Client: What surface does this minibinder cover on the ureidoglycolate hydrolase from a Spirochaetota bacterium?

Target: METKALKCVTADKDNIGDYGTLVFTDNKTPGYESKEFSFWNRLGEMALSETASVCLVESHKTDRLTSSVFERHLNTSETLIPTDDIVIIIALPGKNGNKEPDWDTVKAFRIKKGDAIILSKEVWHYAPMAVNGTVRTFVVFNTNTPEKDNVSLDSQELYSFIYEVEL

Starting binder: MAEVVRLRIEAAADPDNFRDAKVDFVVELRAAGGGGNAAAYDEYRRLRRRAERETGFDPRDPDSFIDLLREFLAWLERQ

Modelled complex:
């Protein structure tokens, strides 16, 4: 069984590409600003086909940041709103009907506290991983996505390798 | 599950279909595990771990894959 290293990069507008939309305010002028608050409109938009649900993932810190599971959703984008830094492993859709990820595109992104990410439809991903300790990540996607719109596979089962993220 | 496994064994015997048959099987196995057949998923993983230890199982080798699936099918048919 092989362990493949993934060098983690902090997500920014230049490196996120087709993986999704980074939600951030750095160097963006608010659309409205007063003494009490600032408002940024349309930092990102979700592709949804029905009512969305707000869900939560609680990630626990582990000694090693390893994963081999990937999943995708065909009918929904997926927004992750972490309460502290997270790492997420993401891959673009593979050729041949997206039966598996394009393994040449697998990347590990660190999403900073205060940012969020909107994963594109059909993008392969798994659970966010903790960096600084237990982290709660709010997740928004179509209602019933886990039950009705989920395909999951495992690189260890398919090819006897796993990923390990290097921070 | 047994019928799915038979179909994937048959498909994997053709080298041109092996990769797709393996992907389809893993997707179907994981769906079954989440859909209330956790026992079958756990048994497949147990058989796989044993094959890795005892026979030098290689998931890139169609014969290794087919042999493992035949063992899993035999277990399914006893349930």
């Amino acid at each position: 069984m092989e362990t493949k290293a993934l060098k983690c990069v902090t997500a920014d507008k230049d490196n996120i590409g087709d993986y999704g939309t980074l939600v951030f305010t750095d160097n963006k002028t608010p659309g409205y600003e007063s003494k009490e608050f600032s408002f940024w409109n349309r930092l990102g938009e979700m592709a949804l086909s029905e009512t969305a649900s707000v869900c939560l993932v609680e990630s626990h810190k582990t000694d090693r940041l390893t994963s081999s599971v990937f999943e995708r959703h065909l009918n929904t984008s997926e927004t992750l709103i972490p309460t502290d830094d997270i790492v997420i492993i993401i891959a673009l859709p593979g050729k041949n009907g997206n039966k598996e990820p394009d393994w040449d595109t697998v990347k590990a992104f660190r999403i900073k506290k205060g940012d969020a990410i909107i994963l594109s439809k059909e993008v392969w991903h798994y659970a966010p991983m903790a960096v600084n300790g237990t982290v709660r990540t709010f997740v928004v996607f179509n209602t019933n996505t886990p039950e009705k719109d989920n395909v999951s596979l495992d690189s260890q089962e398919l090819y006897s390798f796993i990923y390990e993220v290097e921070l | 599950m047994a019928e799915v496994v038979r179909l994937r064994i048959e498909a994997a015997a053709d080298p041109d279909n092996f990769r797709d048959a393996k992907v389809d099987f893993v997707v179907e196995l994981r769906a079954a595990g989440g859909g209330g057949n956790a026992a079958a998923y756990d048994e497949y993983r147990r058989l796989r771990r044993r094959a890795e230890r005892e026979t030098g199982f290689d998931p890139r080798d169609p014969d290794s894959f087919i042999d493992l699936l035949r063992e899993f099918l035999a277990w399914l048919e006893r349930q």

Consultant: It covers a strand, the short helix that follows and a nearby loop. The target offers nonpolar side chains there, including Leu153, Leu158 and Tyr159, among the charged Lys99, Glu100, Asp154 and Glu157. The binder meets them mainly with helices 2 and 3. All structures and changes in binding here are computed, not measured. Each variant is compared with the template, the best design so far.

Client: What does R30H do in helix 2?

Consultant: Predicted binding is much weaker. The binder's Arg30 lies along the target's strand, hydrogen bonding to Ser152 and forming a salt bridge with Asp154. The shorter, mostly neutral histidine has no reliable modelled placement, so its contacts are unknown.

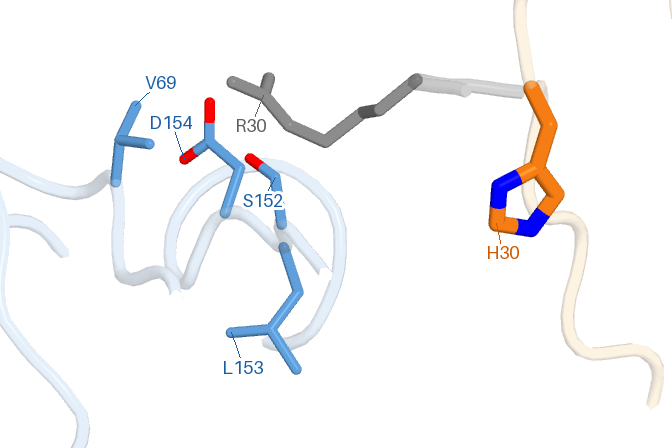
R30H overlaid on the template's pose, with the old side chain gray, the new one orange, and target Val69, Ser152, Leu153 and Asp154 blue. Dashes in these pictures mark polar contacts in a single prediction; the text goes by what most predictions agree on, which may be fewer bonds.

Client: And R30E?

Consultant: It is predicted to be tolerated, with no clear gain, so the template stays. Glu30 still rests against the strand, but puts its negative charge near target Asp154. Meanwhile, binder Arg45 and Arg49 gain salt bridges to target Glu157, which may compensate. Position 30 apparently does not require a positive charge.

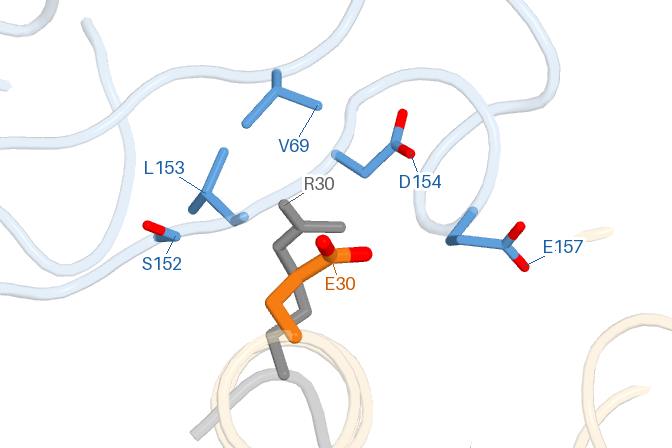
R30E beside target Ser152, Leu153, Asp154 and Glu157.

Client: How does R19K fare, earlier in that helix?

Consultant: Predicted affinity is far lower. Arg19 pairs with target Glu100 and hydrogen bonds to Tyr159, whereas the lysine variant cannot be placed with confidence. Since lysine keeps the charge, arginine's reach and broad hydrogen-bonding tip probably matter.

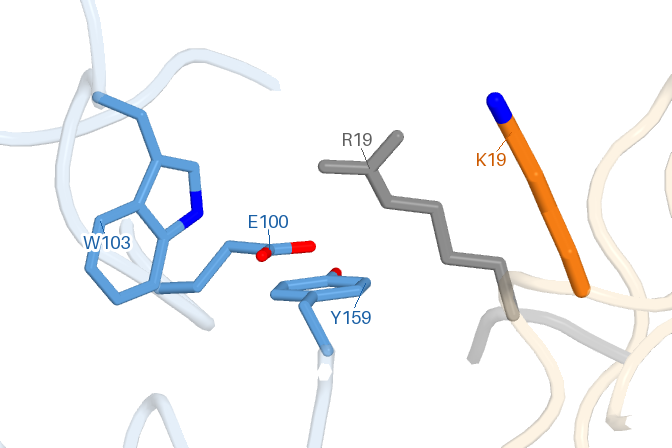
R19K overlaid on the template's pose, near target Glu100, Trp103 and Tyr159.

Client: What about G34R, farther along helix 2?

Consultant: Predicted binding is stronger, and this variant becomes the template. Gly34 has no lasting contact with the target, and Arg34 only grazes its Asn150. That hardly explains the gain, though arginine generally favors a helix more than glycine does and may suit the acidic surroundings.

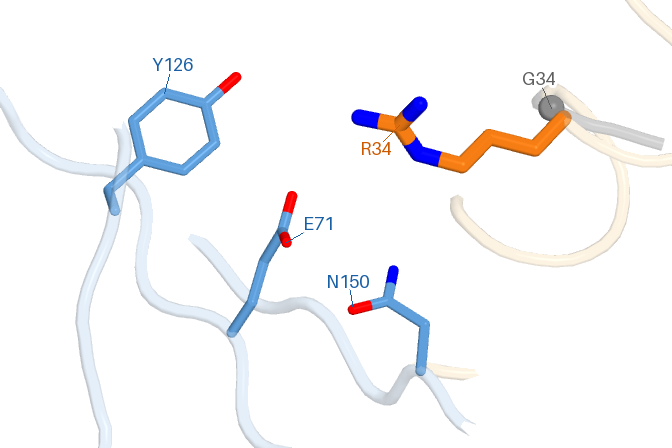
G34R with target Glu71, Tyr126 and Asn150.

Client: What happens with R19F?

Consultant: It is predicted to be severely damaging. Phenylalanine cannot reproduce arginine's polar bonds to target Glu100 and Tyr159, and its ring finds no persistent contact instead. As with lysine, this suggests a specific need for arginine.

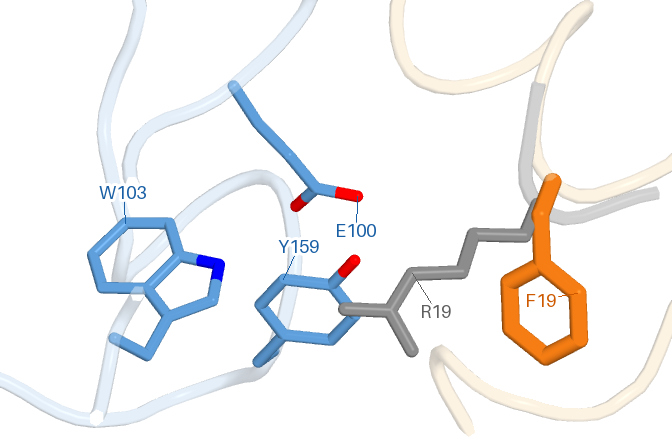
R19F near target Glu100, Trp103 and Tyr159.

Client: Suppose V23I and R30E come together in helix 2?

Consultant: The pair is expected to enhance affinity, and both enter the template. Ile23 keeps valine's contacts with target Lys99 and Leu158 and, being larger, also reaches Glu100. Glu30 gives up arginine's bonds to target Ser152, Asp154 and Glu157 but stays against the strand, while binder Arg45 and Arg48 gain salt bridges to Glu157. The earlier neutral result for R30E points toward Ile23 as the contributor, but neither mutation is isolated on this template.

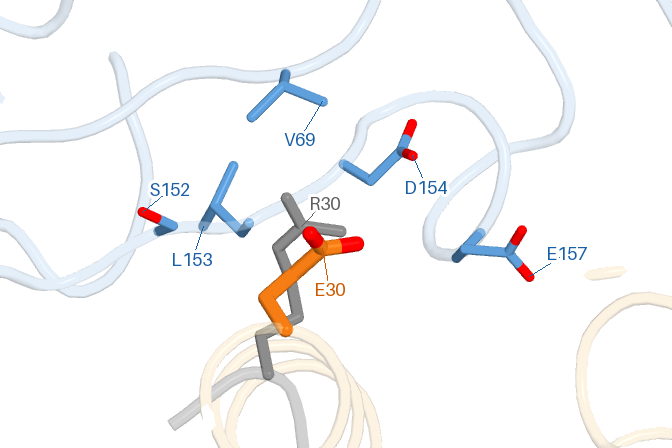
R30E with target Val69, Ser152, Leu153, Asp154 and Glu157.

Client: And D24F, in the same helix?

Consultant: Predicted affinity is lower. Asp24 forms a salt bridge with target Lys99, while Phe24 holds no steady contact. Binder Asp20 also loses its hydrogen bond to target Asn96. A new bridge from binder Arg49 to target Glu157 seems insufficient to replace these polar links.

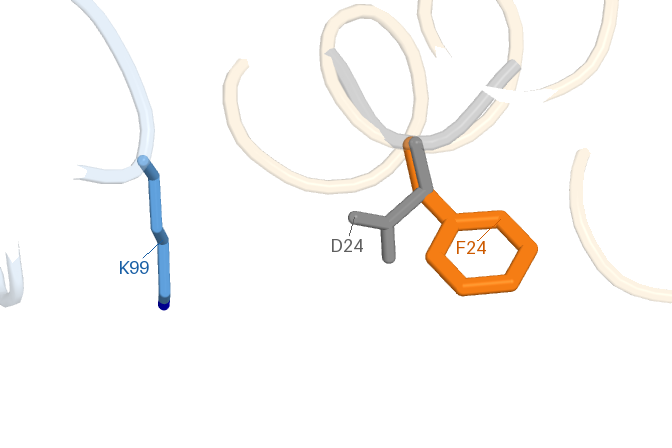
D24F beside target Lys99.

Client: What does V26L do in the middle of helix 2?

Consultant: It is expected to reduce affinity. Val26 nestles among target Leu153, Glu157 and Leu158. Leucine loses Leu153, and although binder Ile23 picks that contact up, binder Arg19 loses its hydrogen bond to target Tyr159. The longer side chain may shift how the helix sits.

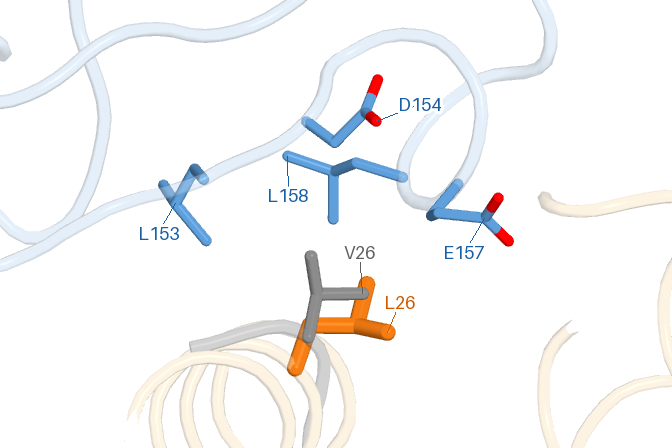
V26L among target Leu153, Asp154, Glu157 and Leu158.

Client: And V26T?

Consultant: Predicted binding is far weaker. Threonine still touches target Leu153 and Leu158 but loses Glu157, and the hydrogen bond from binder Asp20 to target Asn96 disappears. Threonine has nearly valine's shape, so the likely cost is a hydroxyl in a greasy spot. Both size and polarity seem to count here.

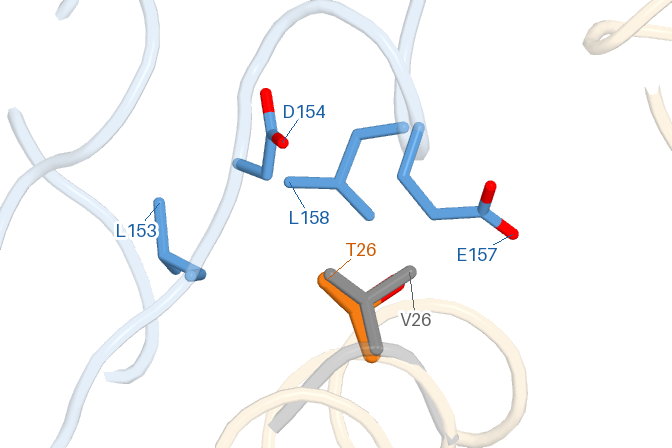
V26T among target Leu153, Asp154, Glu157 and Leu158.

Client: Over in helix 3, what comes of R48L?

Consultant: Predicted affinity is essentially unchanged, and the template keeps arginine. Arg48 hydrogen bonds to target Ser160 and the backbone of Gln156 and Glu157, and pairs with Glu157's charge. Leucine merely leans on Glu157, which binder Glu30 now also approaches. The contacts don't explain why so much can go at so little cost.

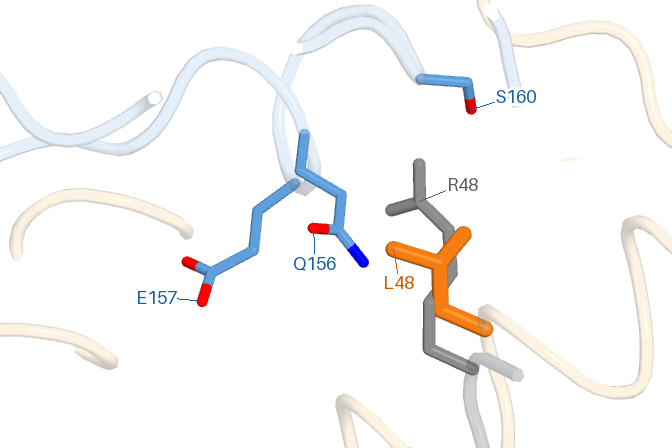
R48L beside target Gln156, Glu157 and Ser160.

Client: How about R34T with R48Y?

Consultant: Together they are predicted to be highly damaging. In the template, Arg34 brushes target Asn150 and Ser152, and Arg48 bonds to the end of the target's helix. The variant has no dependable bound arrangement. Threonine may strain helix 2, or tyrosine may be too bulky, but their effects cannot be separated.

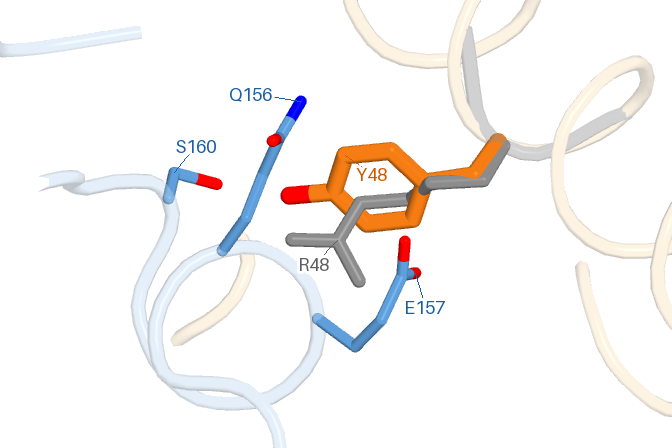
R48Y overlaid on the template's pose, with target Gln156, Glu157 and Ser160.

Client: And R34K in helix 2 with R45G in helix 3?

Consultant: Predicted binding is weaker. Lys34 replaces arginine's faint contacts with a salt bridge to target Glu71 and a hydrogen bond to Ser152. Gly45, however, loses the bridge to target Glu157 and may loosen its helix. That plausibly outweighs the new bonds, though neither mutation appears alone.

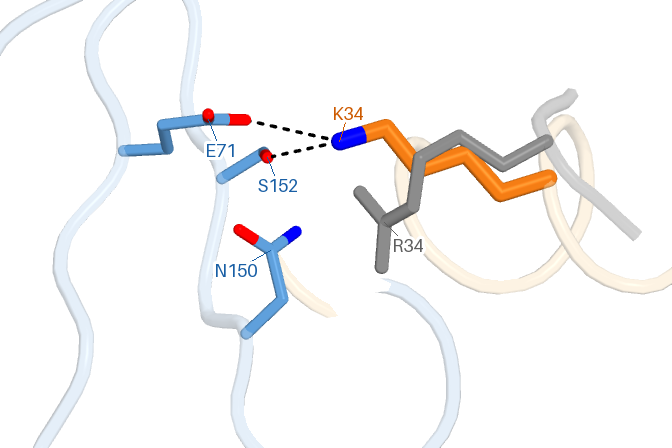
R34K near target Glu71, Asn150 and Ser152.

Client: What is the effect of E52S in helix 3?

Consultant: It is expected to reduce affinity sharply. Glu52 only skims target Ser160, and serine has no stable contact, while binder Leu29 and Tyr44 gain contacts with target Glu157. These changes don't account for so large a drop. Perhaps Glu52 helps organize the binder's nearby arginines.

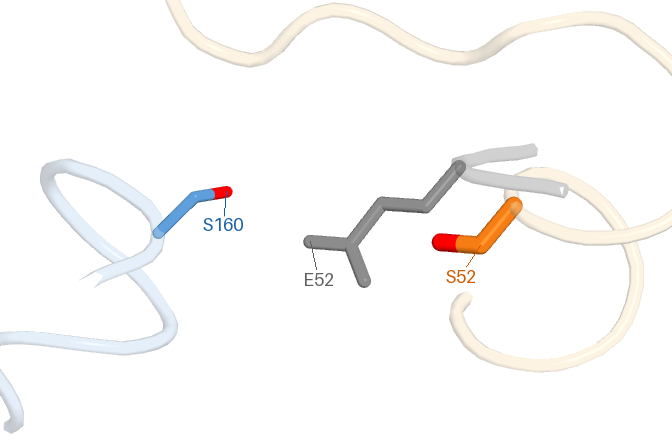
E52S beside target Ser160.

Client: What if L29R in helix 2 accompanies E52S?

Consultant: Predicted affinity is much lower than the template's. Leu29 and Glu52 lightly touch target Glu157 and Ser160, respectively, and the variant's position is too uncertain to assign new contacts. E52S alone already fares badly, so Arg29's own effect is unclear, beyond offering no rescue.

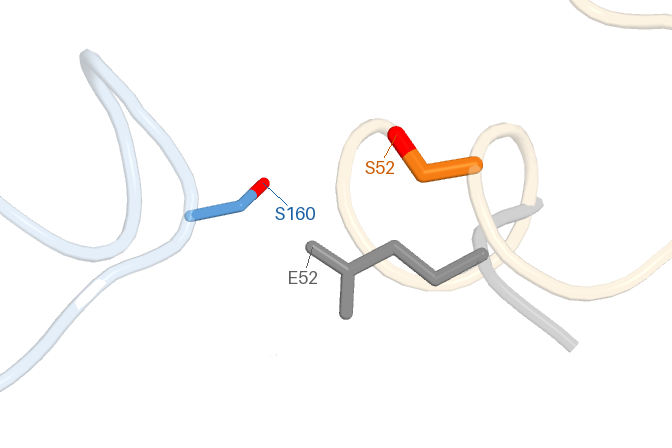
E52S overlaid on the template's pose, beside target Ser160.

Client: What does K22L do in helix 2?

Consultant: It is predicted to be advantageous and joins the template. Lys22 rests on target Leu158 and hydrogen bonds to its backbone. Leucine gives up that bond but lies against both Leu158 and Tyr159. The broader nonpolar contact probably outweighs this loss and that of the salt bridge between binder Arg48 and target Glu157.

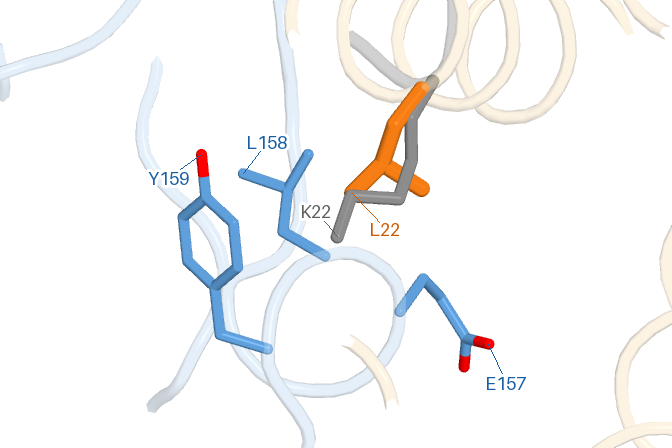
K22L with target Glu157, Leu158 and Tyr159.

Client: And L29I?

Consultant: Predicted binding is much weaker. Isoleucine loses leucine's marginal contact with target Glu157, and the changes spread. Binder Arg19 loses its bridge to target Glu100, Leu22 leaves target Tyr159, and Glu52 loses a hydrogen bond to target Ser160, although binder Tyr44 and Arg48 gain bonds to Glu157. Branching next to the backbone may disturb how the binder's helices fit together.

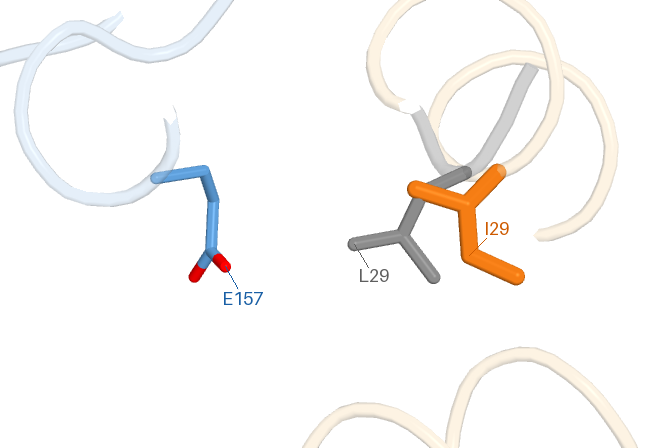
L29I near target Glu157.

Client: Which design comes out best overall?

Consultant: The one carrying K22L, V23I, R30E and G34R. Its predicted binding is far stronger than the starting binder's, and its interface is modelled with confidence.

Final binder: MAEVVRLRIEAAADPDNFRDALIDFVVELEAAGRGGNAAAYDEYRRLRRRAERETGFDPRDPDSFIDLLREFLAWLERQ

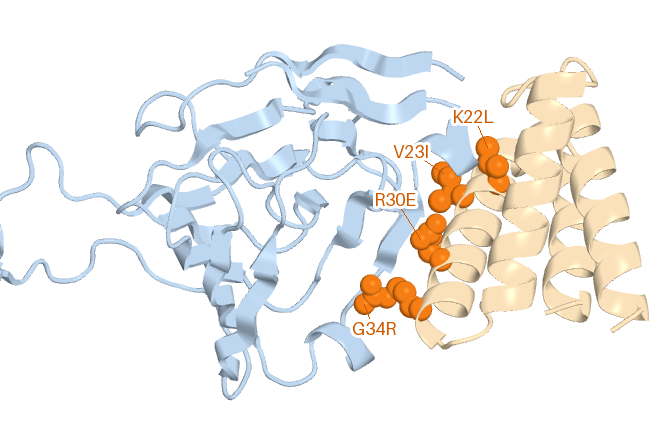
The whole final complex, with the target pale blue, the binder pale orange, and the side chains from K22L, V23I, R30E and G34R as orange spheres.

Client: So what does this target want from a binder?

Consultant: The predictions favor a closely fitted nonpolar face on helix 2, with Leu22, Ile23, Val26 and Val27 covering target Val151, Leu153, Leu158 and Tyr159. Position 26 does best small and nonpolar.

Around that face, they favor complementary charges: Arg19 for target Glu100, and Asp24, supported by Asp20, for target Lys99. In the final model, binder Arg34 reaches target Glu71, while binder Arg45 and Arg49 meet the acidic patch of Asp154 and Glu157. There is some freedom, since position 30 accepts arginine or glutamate, and position 48 arginine or leucine.

The predictions argue against histidine at 30, lysine or phenylalanine at 19, phenylalanine at 24, and leucine or threonine at 26, as well as the pairs R34T with R48Y and R34K with R45G. They also favor keeping the binder's Leu29 and Glu52, which seem to matter far more than their light contacts suggest.